# Mutations in an antibody Fv modelled against a bacterial GTP-binding protein

The target was a bacterial GTP-binding protein, possibly a single domain of it. The site was a largely helical surface rich in charged side chains, and the binder was an antibody Fv. All structures and binding outcomes described here were computed, not measured.

Target sequence: MTLEKHDLVHEFPEYRERIHTLKTQDAHFARLFAEYHELDHEIRRVEQELETPSDAVVEQLKQRRVRLKDELYRLLQAA

Starting Fv: VH: EVQLVESGGGLVQPGGSLRLSCAASGFTFDSGYIHWVRQAPGKGLEWVAYISLLTQLTYYADSVKGRFTISADTSKNTAYLQMNSLRAEDTAVYYCARAELFFDPDDDYYFAMDYWGQGTLVTVSS VL: DIQMTQSPSSLSASVGDRVTITCRASQSIGNDLAWYQQKPGKAPKLLIYSASSLHSGVPSRFSGSRSGTDFTLTISSLQPEDFATYYCQQYKSLPYTFGQGTKVEIK

Here is the predicted structure of the unmutated complex.
């Protein structure tokens, strides 16, 4: 079972250069970038495991990932 | 500087319980991972469990599942391993270790256990 | 579970020798492999992550390489402080697993 990657460059390929720039020059962006990818890593592991948290907990984690993605997108647009 | 200090090891009879502590300093306890890895006398390393500090999700090796519980208290910068229903084969030095994700320019990420405590000995014997 | 088969189990070498240790994964793990050094009575110390990347502060005489599911740790010129036990570890999938270790002893 192959699970889909949600890394930011895959999500927003048109912003590849800007993602790299903001990662290196903007501490706030770098922090959200790291949090997003750590959260994505954990969601992918949960989806691969037979003994998982409740569906409600998984949904909350996915909603958090969406909120982080949206904030990262707003920062990318404003740059 | 990142430091990890384990405590709580000792001698316990089969069926008994112990709680190990892993006190951390030098990093923020709101992201990254804490692992427990054990080593039986004269043997190799065995991964036991981890906790994601970001999500509080936990994972266990099959050999300890249902008997051991990993947890973390961010206000004390301390992780714990509660060990119940201990068996002779649980005798080992228990290490806590930190891992965090590394990011490279291609947005791939990987992690390994980059900081380890010095370990605490748990002996399970009649 | 992914099994990591390490060889040799032990070796004897002299200061200045080139030492090679191998580790084979039972299935594809990409580059998700680390190497650790452990001295008696001490905690493991990370040497190599991502199969070939040197951890901060690790001497350049250590190197790692990958060919498919075969991984190699090389010490180009063995030093007195390198006599230790070395472990590979995969972090591709849970449960994380270690090789059984390779003890490097003074000849």
């Amino acid at each position: 079972m192959t699970l889909e990657k949600h890394d930011l460059v895959h999500e927003f390929p048109e912003y590849r250069e800007r993602i790299h720039t903001l990662k290196t020059q903007d501490a706030h962006f770098a922090r959200l970038f790291a949090e997003y990818h750590e959260l994505d890593h954990e969601i992918r592991r949960v989806e691969q495991e037979l003994e998982t948290p409740s569906d409600a907990v998984v949904e909350q984690l996915k909603q958090r990932r969406v909120r982080l993605k949206d904030e990262l997108y707003r920062l990318l647009q404003a740059a | 500087e990142v430091q990890l200090v384990e405590s709580g090891g000792g001698l316990v009879q089969p069926g008994g319980s112990l709680r190990l502590s892993c006190a951390a300093s030098g990093f923020t306890f709101d992201s990254g991972y804490i692992h427990w890895v054990r080593q039986a006398p004269g043997k190799g390393l065995e991964w036991v469990a981890y906790i994601s500090l970001l999500t509080q999700l936990t994972y266990y090796a099959d050999s300890v599942k249902g008997r051991f519980t990993i947890s973390a208290d961010t206000s004390k910068n301390t992780a714990y391993l509660q060990m119940n229903s201990l068996r002779a084969e649980d005798t080992a030095v228990y290490y806590c270790a930190r891992a965090e994700l590394f990011f490279d320019p291609d947005d791939d990420y990987y992690f390994a256990m980059d900081y380890w405590g010095q370990g605490t000995l748990v002996t399970v014997s009649s | 579970d992914i099994q990591m088969t390490q060889s040799p189990s032990s070796l004897s070498a002299s200061v200045g020798d080139r030492v090679t240790i191998t580790c084979r994964a039972s299935q594809s793990i990409g580059n998700d492999l680390a190497w650790y050094q452990q001295k008696p009575g001490k905690a493991p110390k990370l040497l190599i992550y991502s199969a070939s990347s040197l951890h901060s502060g690790v001497p350049s005489r250590f190197s790692g390489s990958r060919s498919g599911t075969d991984f190699t740790l090389t010490i180009s010129s063995l030093q007195p402080e390198d006599f230790a036990t070395y472990y590979c570890q995969q972090y591709k999938s849970l449960p994380y697993t270690f090789g059984q270790g390779t003890k490097v002893e003074i000849k």

Residues are numbered sequentially along each chain, not by an antibody convention. In the starting model, heavy-chain CDR-H1 and CDR-H2 lay against target Glu38 and Glu42, CDR-H3 covered target His37 and His41, and light-chain CDR-L3 met target Arg45. Each candidate was built from, and compared with, the best design so far, called the current lead.

## 1. Heavy-chain Y33W and D106S

Heavy-chain Tyr33, in CDR-H1, packed against target Glu38 and Glu42 and hydrogen-bonded to the latter. Asp106, in CDR-H3, had no stable contact. With Y33W and D106S included, the candidate was predicted to outbind the starting design, and it became the current lead.

Trp33 kept the tyrosine's contacts and also reached target His41, while Ser106 only grazed target Arg16. Heavy-chain Leu54 gained a backbone hydrogen bond to target Arg64. The larger indole plausibly covered more of the helix while still donating a hydrogen bond, although neither mutation was tested alone.

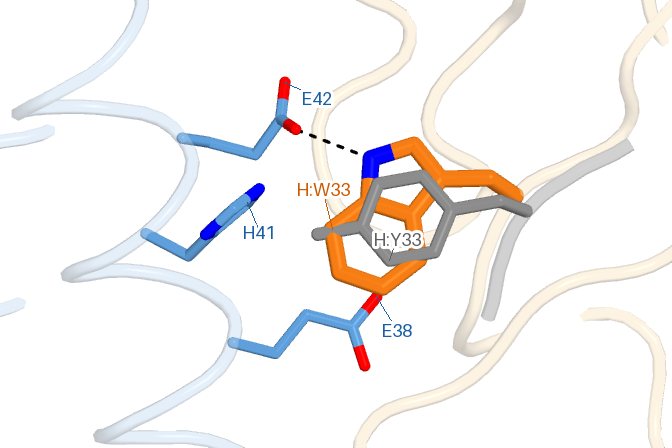
Heavy-chain Y33W beside target Glu38, His41 and Glu42, with the old side chain gray, the new one orange and target residues blue. Each close-up shows one of several predicted models, with close polar atoms joined by dashes; the description keeps to bonds found in a majority of the models.

## 2. Heavy-chain L53K

Heavy-chain Leu53, in CDR-H2, had no lasting contact with the target. Swapping in L53K left an equally good predicted binder, and the current lead stood. The lysine found no partner either, which probably explained the indifference.

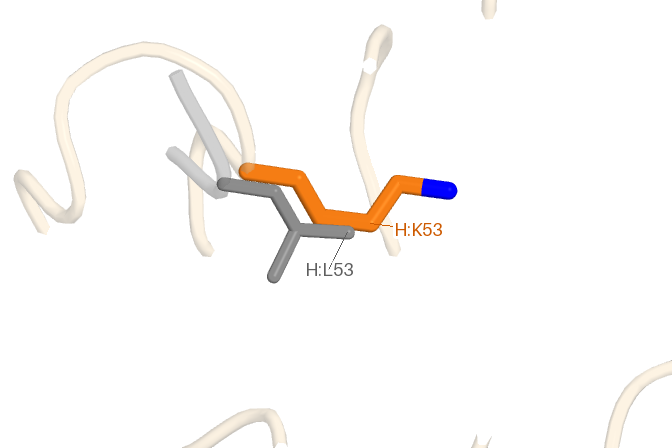
Heavy-chain L53K, with no target residue near enough to draw.

## 3. Heavy-chain T55R and light-chain Y96T

Heavy-chain Thr55, in CDR-H2, rested against target Glu42 and Leu61. Light-chain Tyr96, in CDR-L3, brushed target His41. Once T55R and Y96T were introduced, the predicted interaction weakened sharply, and both were discarded.

The candidate could not be placed reliably on the target, so its contacts were unknown. Arginine may have been too long for the threonine's niche, or losing the tyrosine ring may have undermined the binding surface.

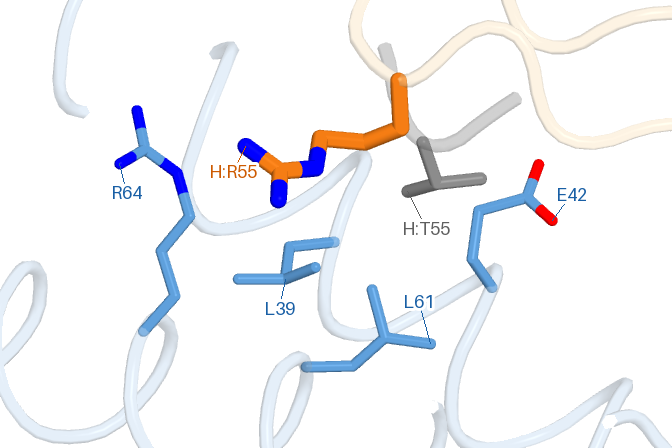
Heavy-chain T55R with target Leu39, Glu42, Leu61 and Arg64.

## 4. Heavy-chain S31D and F103Y

Heavy-chain Ser31, in CDR-H1, lightly touched target Glu38, and Phe103, in CDR-H3, packed against target Phe33, Ala34 and His37. Under S31D and F103Y, predicted affinity went down, and neither was kept.

Asp31 placed a negative charge beside target Glu38, and Tyr103 no longer reached target Ala34. Heavy-chain Asp107 also lost a salt bridge to target Lys23. Charge repulsion was a likely cause, but the tyrosine may have contributed.

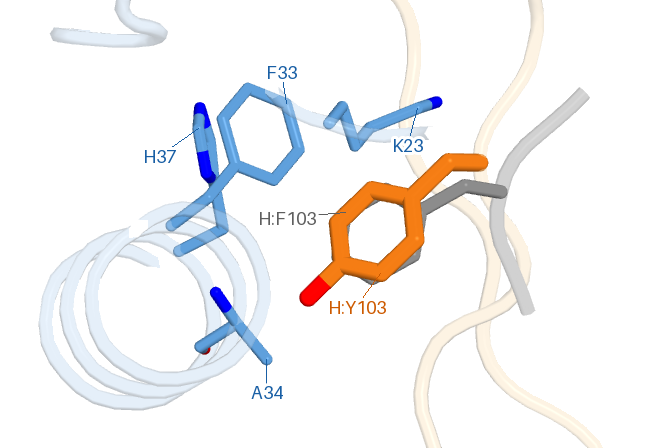
Heavy-chain F103Y with target Lys23, Phe33, Ala34 and His37.

## 5. Light-chain S93D

Light-chain Ser93, in CDR-L3, made no consistent contact. With S93D included, the candidate was predicted to track the current lead closely and did not replace it. Asp93 just reached target Gln48, and heavy-chain Asp108 came near the like-charged target Asp7. Position 93 appeared too peripheral to matter much.

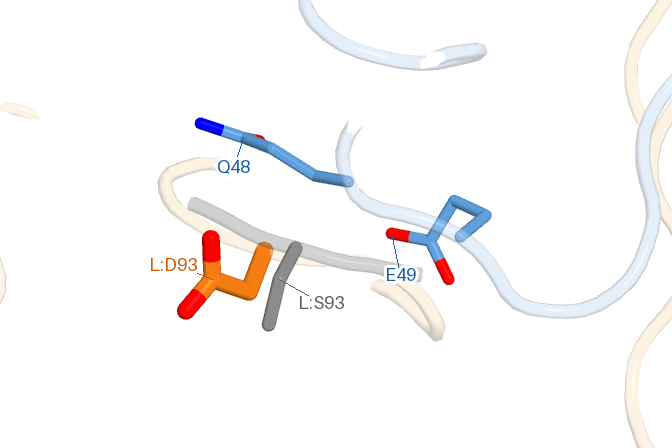
Light-chain S93D with target Gln48 and Glu49.

## 6. Heavy-chain S31L

Heavy-chain Ser31 offered only its marginal contact with target Glu38. Swapping in S31L gave a stronger predicted binder, which became the current lead.

Leu31 packed against target Arg31, Glu35 and Glu38, and neighbouring heavy-chain Asp30 formed a salt bridge with target Arg31. These gains apparently outweighed losses elsewhere, including salt bridges to target Lys23 and Glu51. Arginine and glutamate have hydrocarbon stems beneath their charged tips, so a leucine can pack on them without the repulsion an aspartate would meet.

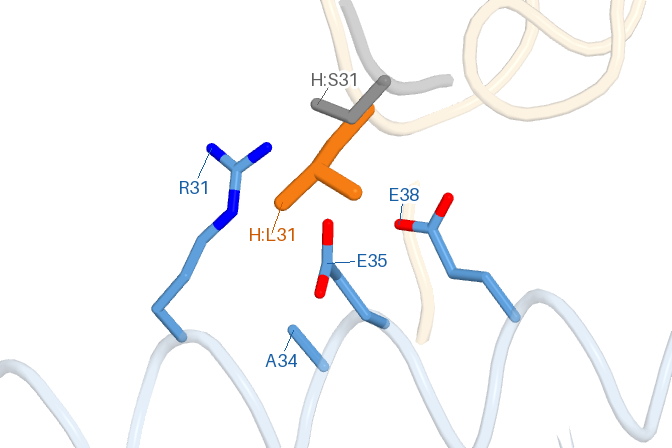
Heavy-chain S31L with target Arg31, Ala34, Glu35 and Glu38.

## 7. Heavy-chain L31F and Y50F

Heavy-chain Leu31 lay across target Arg31, Glu35 and Glu38. Tyr50, in CDR-H2, hydrogen-bonded to target Glu42 and Arg45 and packed on the arginine. Once L31F and Y50F were introduced, the modelled interaction weakened, and the current lead was retained.

Phe31 gained target Ala34 but gave up Glu38. Phe50 still packed on target Arg45 but, lacking a hydroxyl, lost the hydrogen bonds. Either change could have been responsible.

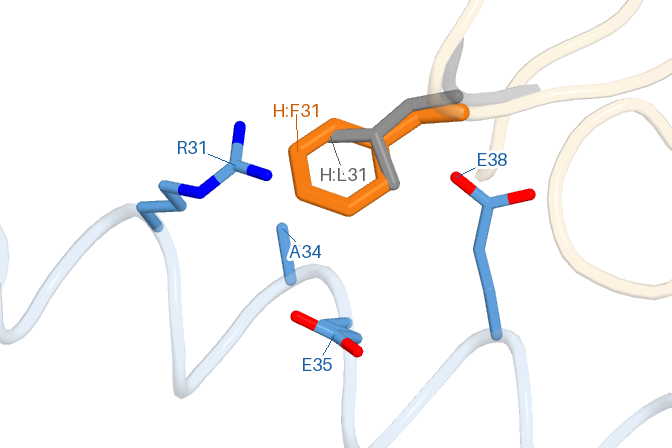
Heavy-chain L31F with target Arg31, Ala34, Glu35 and Glu38.

## 8. Heavy-chain L53K and light-chain S93D

Neither heavy-chain Leu53 nor light-chain Ser93 engaged the target in the current lead. Under L53K and S93D, predicted affinity held steady, and neither was adopted.

Lys53 skimmed target Glu38 and Asp93 skimmed target Arg45, without forming salt bridges. Heavy-chain Ser52 gained a hydrogen bond to target Glu38, perhaps offsetting the packing that heavy-chain Leu31 and Leu101 lost there.

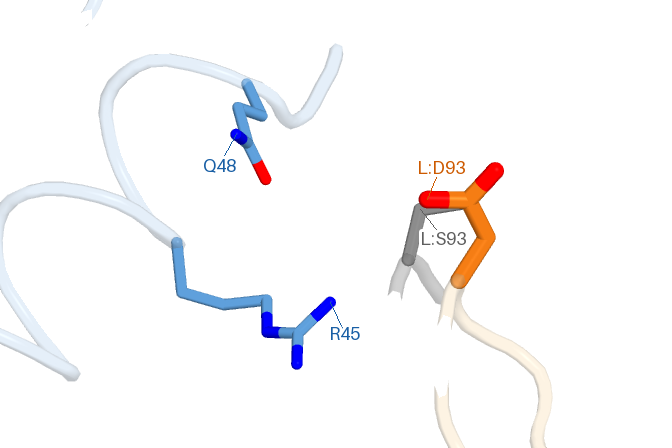
Light-chain S93D with target Arg45 and Gln48.

## 9. Heavy-chain Y59Q and D107L

Heavy-chain Tyr59, in CDR-H2, packed on target Arg45 and Glu49 and hydrogen-bonded to the arginine. Asp107, in CDR-H3, touched target Val9 and formed a salt bridge with Arg16. With Y59Q and D107L included, the candidate was expected to bind much like the current lead, which stayed in place.

Gln59 only grazed target Val46 and Glu49, whereas Leu107 settled against target Val9, Ile19 and His20. Heavy-chain Lys65 regained a salt bridge to target Glu51, and Asp108 lost one to target Lys5. New hydrophobic packing may have balanced the net loss of polar contacts.

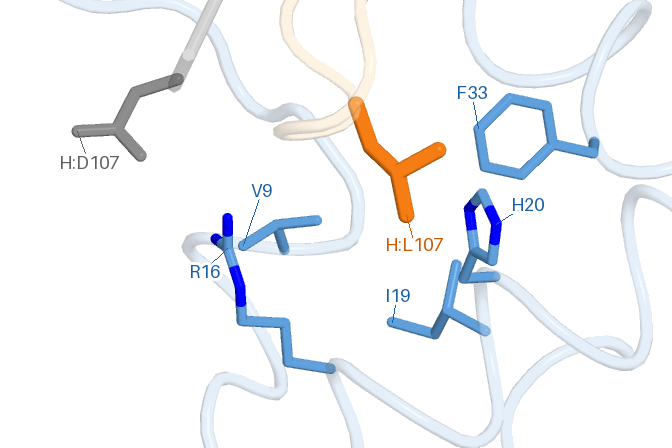
Heavy-chain D107L, with the old binder laid onto the new pose, beside target Val9, Arg16, Ile19, His20 and Phe33.

## 10. Heavy-chain L54S and L101G

Heavy-chain Leu54, in CDR-H2, packed against target Glu35, Glu38, Leu39 and Arg64. Leu101, in CDR-H3, covered target His37 and Glu38. Swapping in L54S and L101G left predicted binding about as good as before, and the current lead was unchanged.

Gly101 lost contact, but Ser54 hydrogen-bonded to target Glu38 and Arg64, and heavy-chain Ser52 and the Leu53 backbone also bonded to that glutamate. Hydrogen bonding seemed to compensate for the missing bulk.

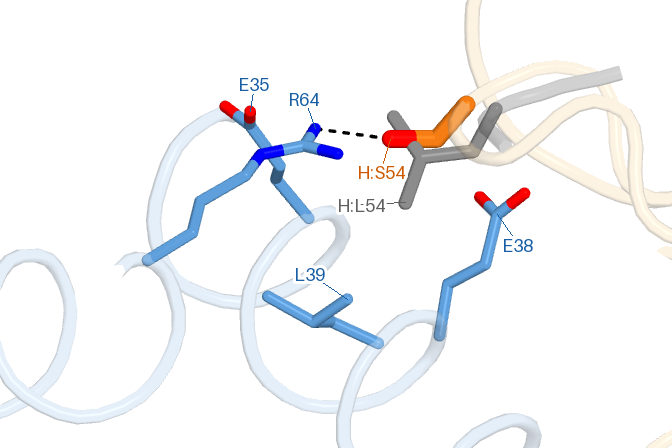
Heavy-chain L54S with target Glu35, Glu38, Leu39 and Arg64.

## 11. Heavy-chain L31I and G32N

Heavy-chain Leu31 packed on target Arg31, Glu35 and Glu38, while adjacent Gly32 held Glu38 through its backbone alone. Once L31I and G32N were introduced, the predicted interaction strengthened, and this candidate became the current lead.

Ile31 kept the leucine's contacts and added target Ala34. Asn32 preserved the backbone bond and added a side-chain hydrogen bond to target Glu38, a natural pairing of amide and carboxylate. At target Lys5, a backbone bond from heavy-chain Tyr109 replaced the salt bridge from heavy-chain Asp108. A closer CDR-H1 fit was the likely reason, though the mutations were not separated.

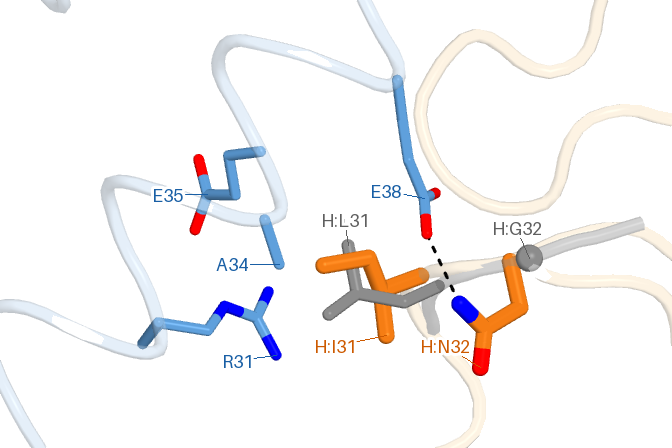
Heavy-chain L31I and G32N with target Arg31, Ala34, Glu35 and Glu38.

## 12. Heavy-chain D108E and light-chain S93D

Heavy-chain Asp108, in CDR-H3, sat near the like-charged target Asp7, and light-chain Ser93 brushed target Arg45. Under D108E and S93D, computed affinity held steady, and neither was carried forward.

Glu108 lightly touched target Lys5, Asp7 and His10, and Asp93 grazed target Arg45 and Gln48. Heavy-chain Pro105 lost a backbone bond to target Arg16. Such glancing contacts at the rim probably counted for little.

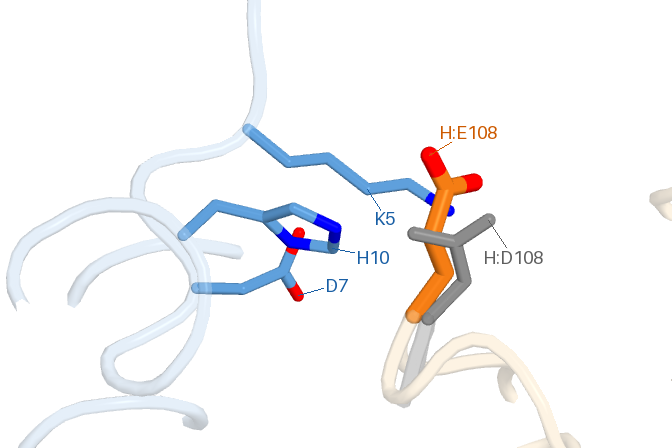
Heavy-chain D108E with target Lys5, Asp7 and His10.

## 13. Heavy-chain L53K and light-chain S93D

Heavy-chain Leu53 still lacked a target partner, and light-chain Ser93 just reached target Arg45. With L53K and S93D included, the candidate was predicted to underperform the current lead by a wide margin and was dropped.

Lys53 made no stable contact, and Asp93 merely brushed target Gln48. Although heavy-chain Tyr50 gained contacts with target Arg45, heavy-chain Asp30 lost its salt bridge and Ile31 left target Arg31 and Ala34. The same pair had been neutral in candidate 8, suggesting that the Ile31–Asn32 loop was more easily disturbed.

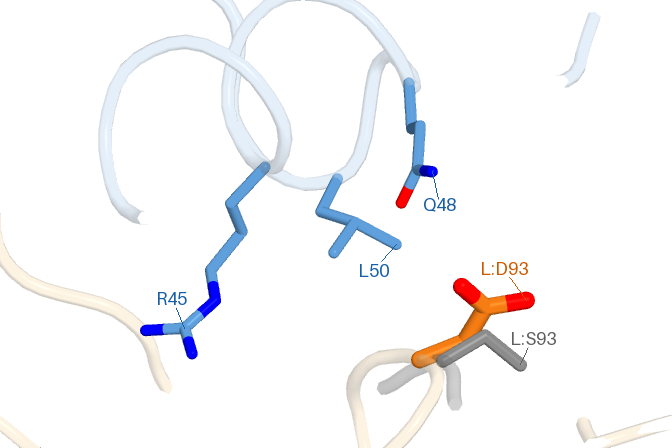
Light-chain S93D with target Arg45, Gln48 and Leu50.

## 14. Heavy-chain L53K and D108E

Heavy-chain Leu53 was out of contact, and Asp108 lay near target Asp7. Swapping in L53K and D108E left a much weaker predicted binder, and the current lead stood.

Lys53 again found no partner, Glu108 remained near target Asp7, and heavy-chain Ile31 lost target Arg31, Ala34 and Glu35. Because D108E and S93D had been tolerated together, L53K was the likeliest cause here and in candidate 13. It may have displaced CDR-H1 indirectly, but its own contacts did not show how.

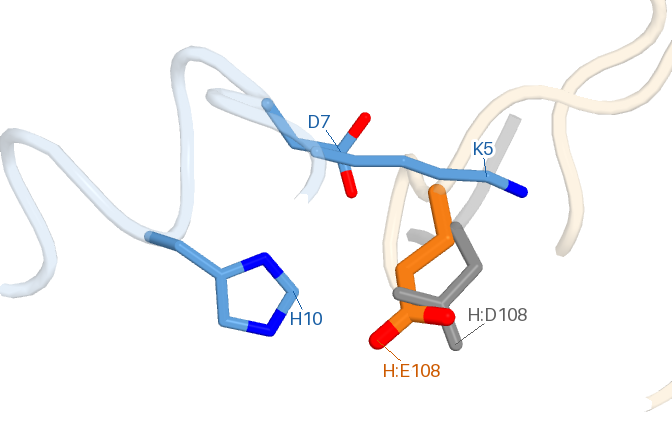
Heavy-chain D108E beside target Lys5, Asp7 and His10.

## 15. Heavy-chain T28I and Y50F

Heavy-chain Thr28, in CDR-H1, grazed target Arg31, while Tyr50 packed on and hydrogen-bonded to target Glu42. Once T28I and Y50F were introduced, the predicted interaction weakened greatly, and both were rejected.

No dependable binding arrangement emerged. Both candidates carrying Y50F had lost ground, consistent with a role for the hydroxyl, but each also carried another mutation.

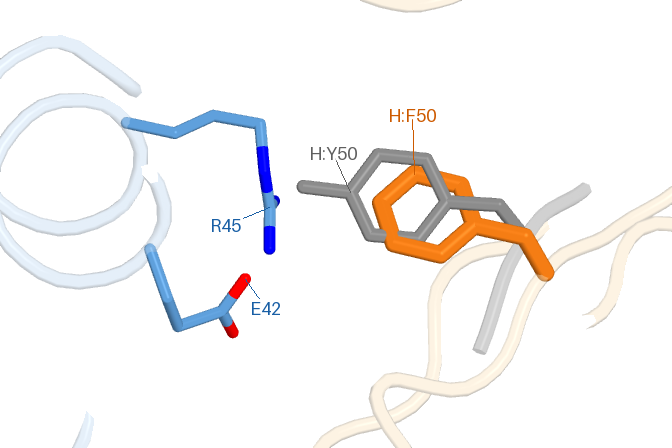
Heavy-chain Y50F with target Glu42 and Arg45.

## 16. Heavy-chain I31V and N32T

Heavy-chain Ile31 spanned target Arg31, Ala34, Glu35 and Glu38, and Asn32 held Glu38 through both backbone and side chain. Under I31V and N32T, predicted affinity fell steeply, and the current lead was kept.

Val31 reached only target Glu35, and Thr32 retained only the backbone bond. Heavy-chain Tyr59 also left target Glu49. The shorter side chains apparently lacked the reach to hold this stretch of helix.

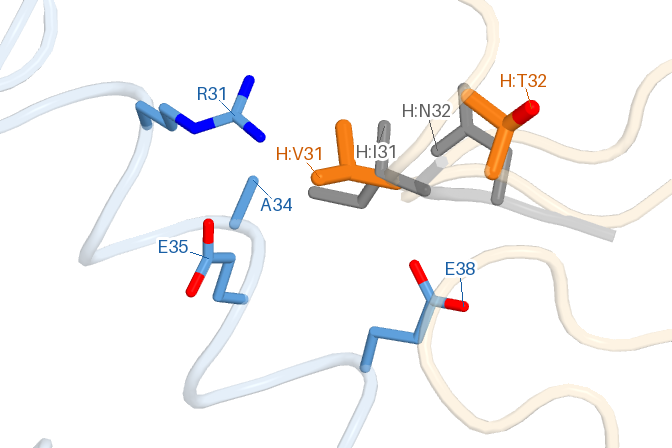
Heavy-chain I31V and N32T with target Arg31, Ala34, Glu35 and Glu38.

## 17. Heavy-chain D30K

Heavy-chain Asp30, in CDR-H1, formed a salt bridge with target Arg31. With D30K included, the candidate was predicted to bind far more weakly than the current lead and was not kept.

Lys30 made no stable contact, and heavy-chain Ile31 lost target Arg31, Ala34 and Glu38. Reversing the charge probably removed an anchor that also supported the neighbouring packing.

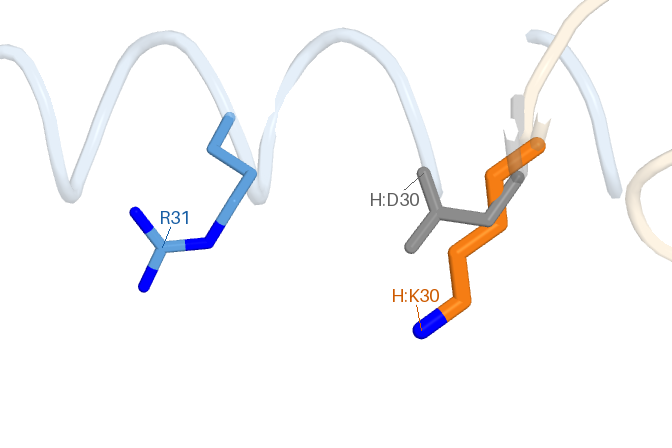
Heavy-chain D30K with target Arg31.

## The final design

Candidate 11 was the best overall, differing from the start by heavy-chain S31I, G32N, Y33W and D106S. It was predicted to bind far better than the starting Fv, with moderate confidence in the modelled interface.

Final Fv: VH: EVQLVESGGGLVQPGGSLRLSCAASGFTFDINWIHWVRQAPGKGLEWVAYISLLTQLTYYADSVKGRFTISADTSKNTAYLQMNSLRAEDTAVYYCARAELFFDPSDDYYFAMDYWGQGTLVTVSS VL: DIQMTQSPSSLSASVGDRVTITCRASQSIGNDLAWYQQKPGKAPKLLIYSASSLHSGVPSRFSGSRSGTDFTLTISSLQPEDFATYYCQQYKSLPYTFGQGTKVEIK

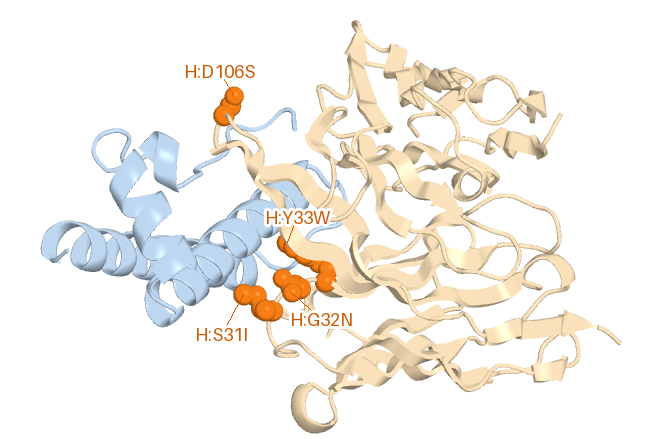
The whole final complex, with the target pale blue, the binder pale orange and side chains that differ from the start as orange spheres.

## What the predictions favored

The predictions favored a close fit of CDR-H1 along the target helix from Arg31 to Glu42. In the heavy chain, this meant an acid at position 30 for target Arg31 and leucine or isoleucine at 31 for the stems of the charged residues. The best design also had asparagine at 32 bonding to target Glu38 and tryptophan at 33 spanning target Glu38, His41 and Glu42, although neither was tested alone.

Around that core, the best design retained heavy-chain Tyr50 and Thr55 at target Glu42, heavy-chain Phe103 and Tyr109 at target His37, and light-chain Tyr96 at target Arg45. Heavy-chain positions 54, 59, 101 and 107 accepted different chemistry in paired mutations, apparently through compensating contacts, and light-chain 93 seemed largely indifferent.

The clearest mutation to avoid was lysine at heavy-chain position 30. Paired mutations also argued against aspartate or phenylalanine at heavy-chain 31, shorter side chains at 31 and 32 together, and removal of the Tyr50 hydroxyl. Lysine at heavy-chain 53 appeared costly once Ile31 and Asn32 were present, so a mutation tolerated in one design could not be assumed harmless in the next.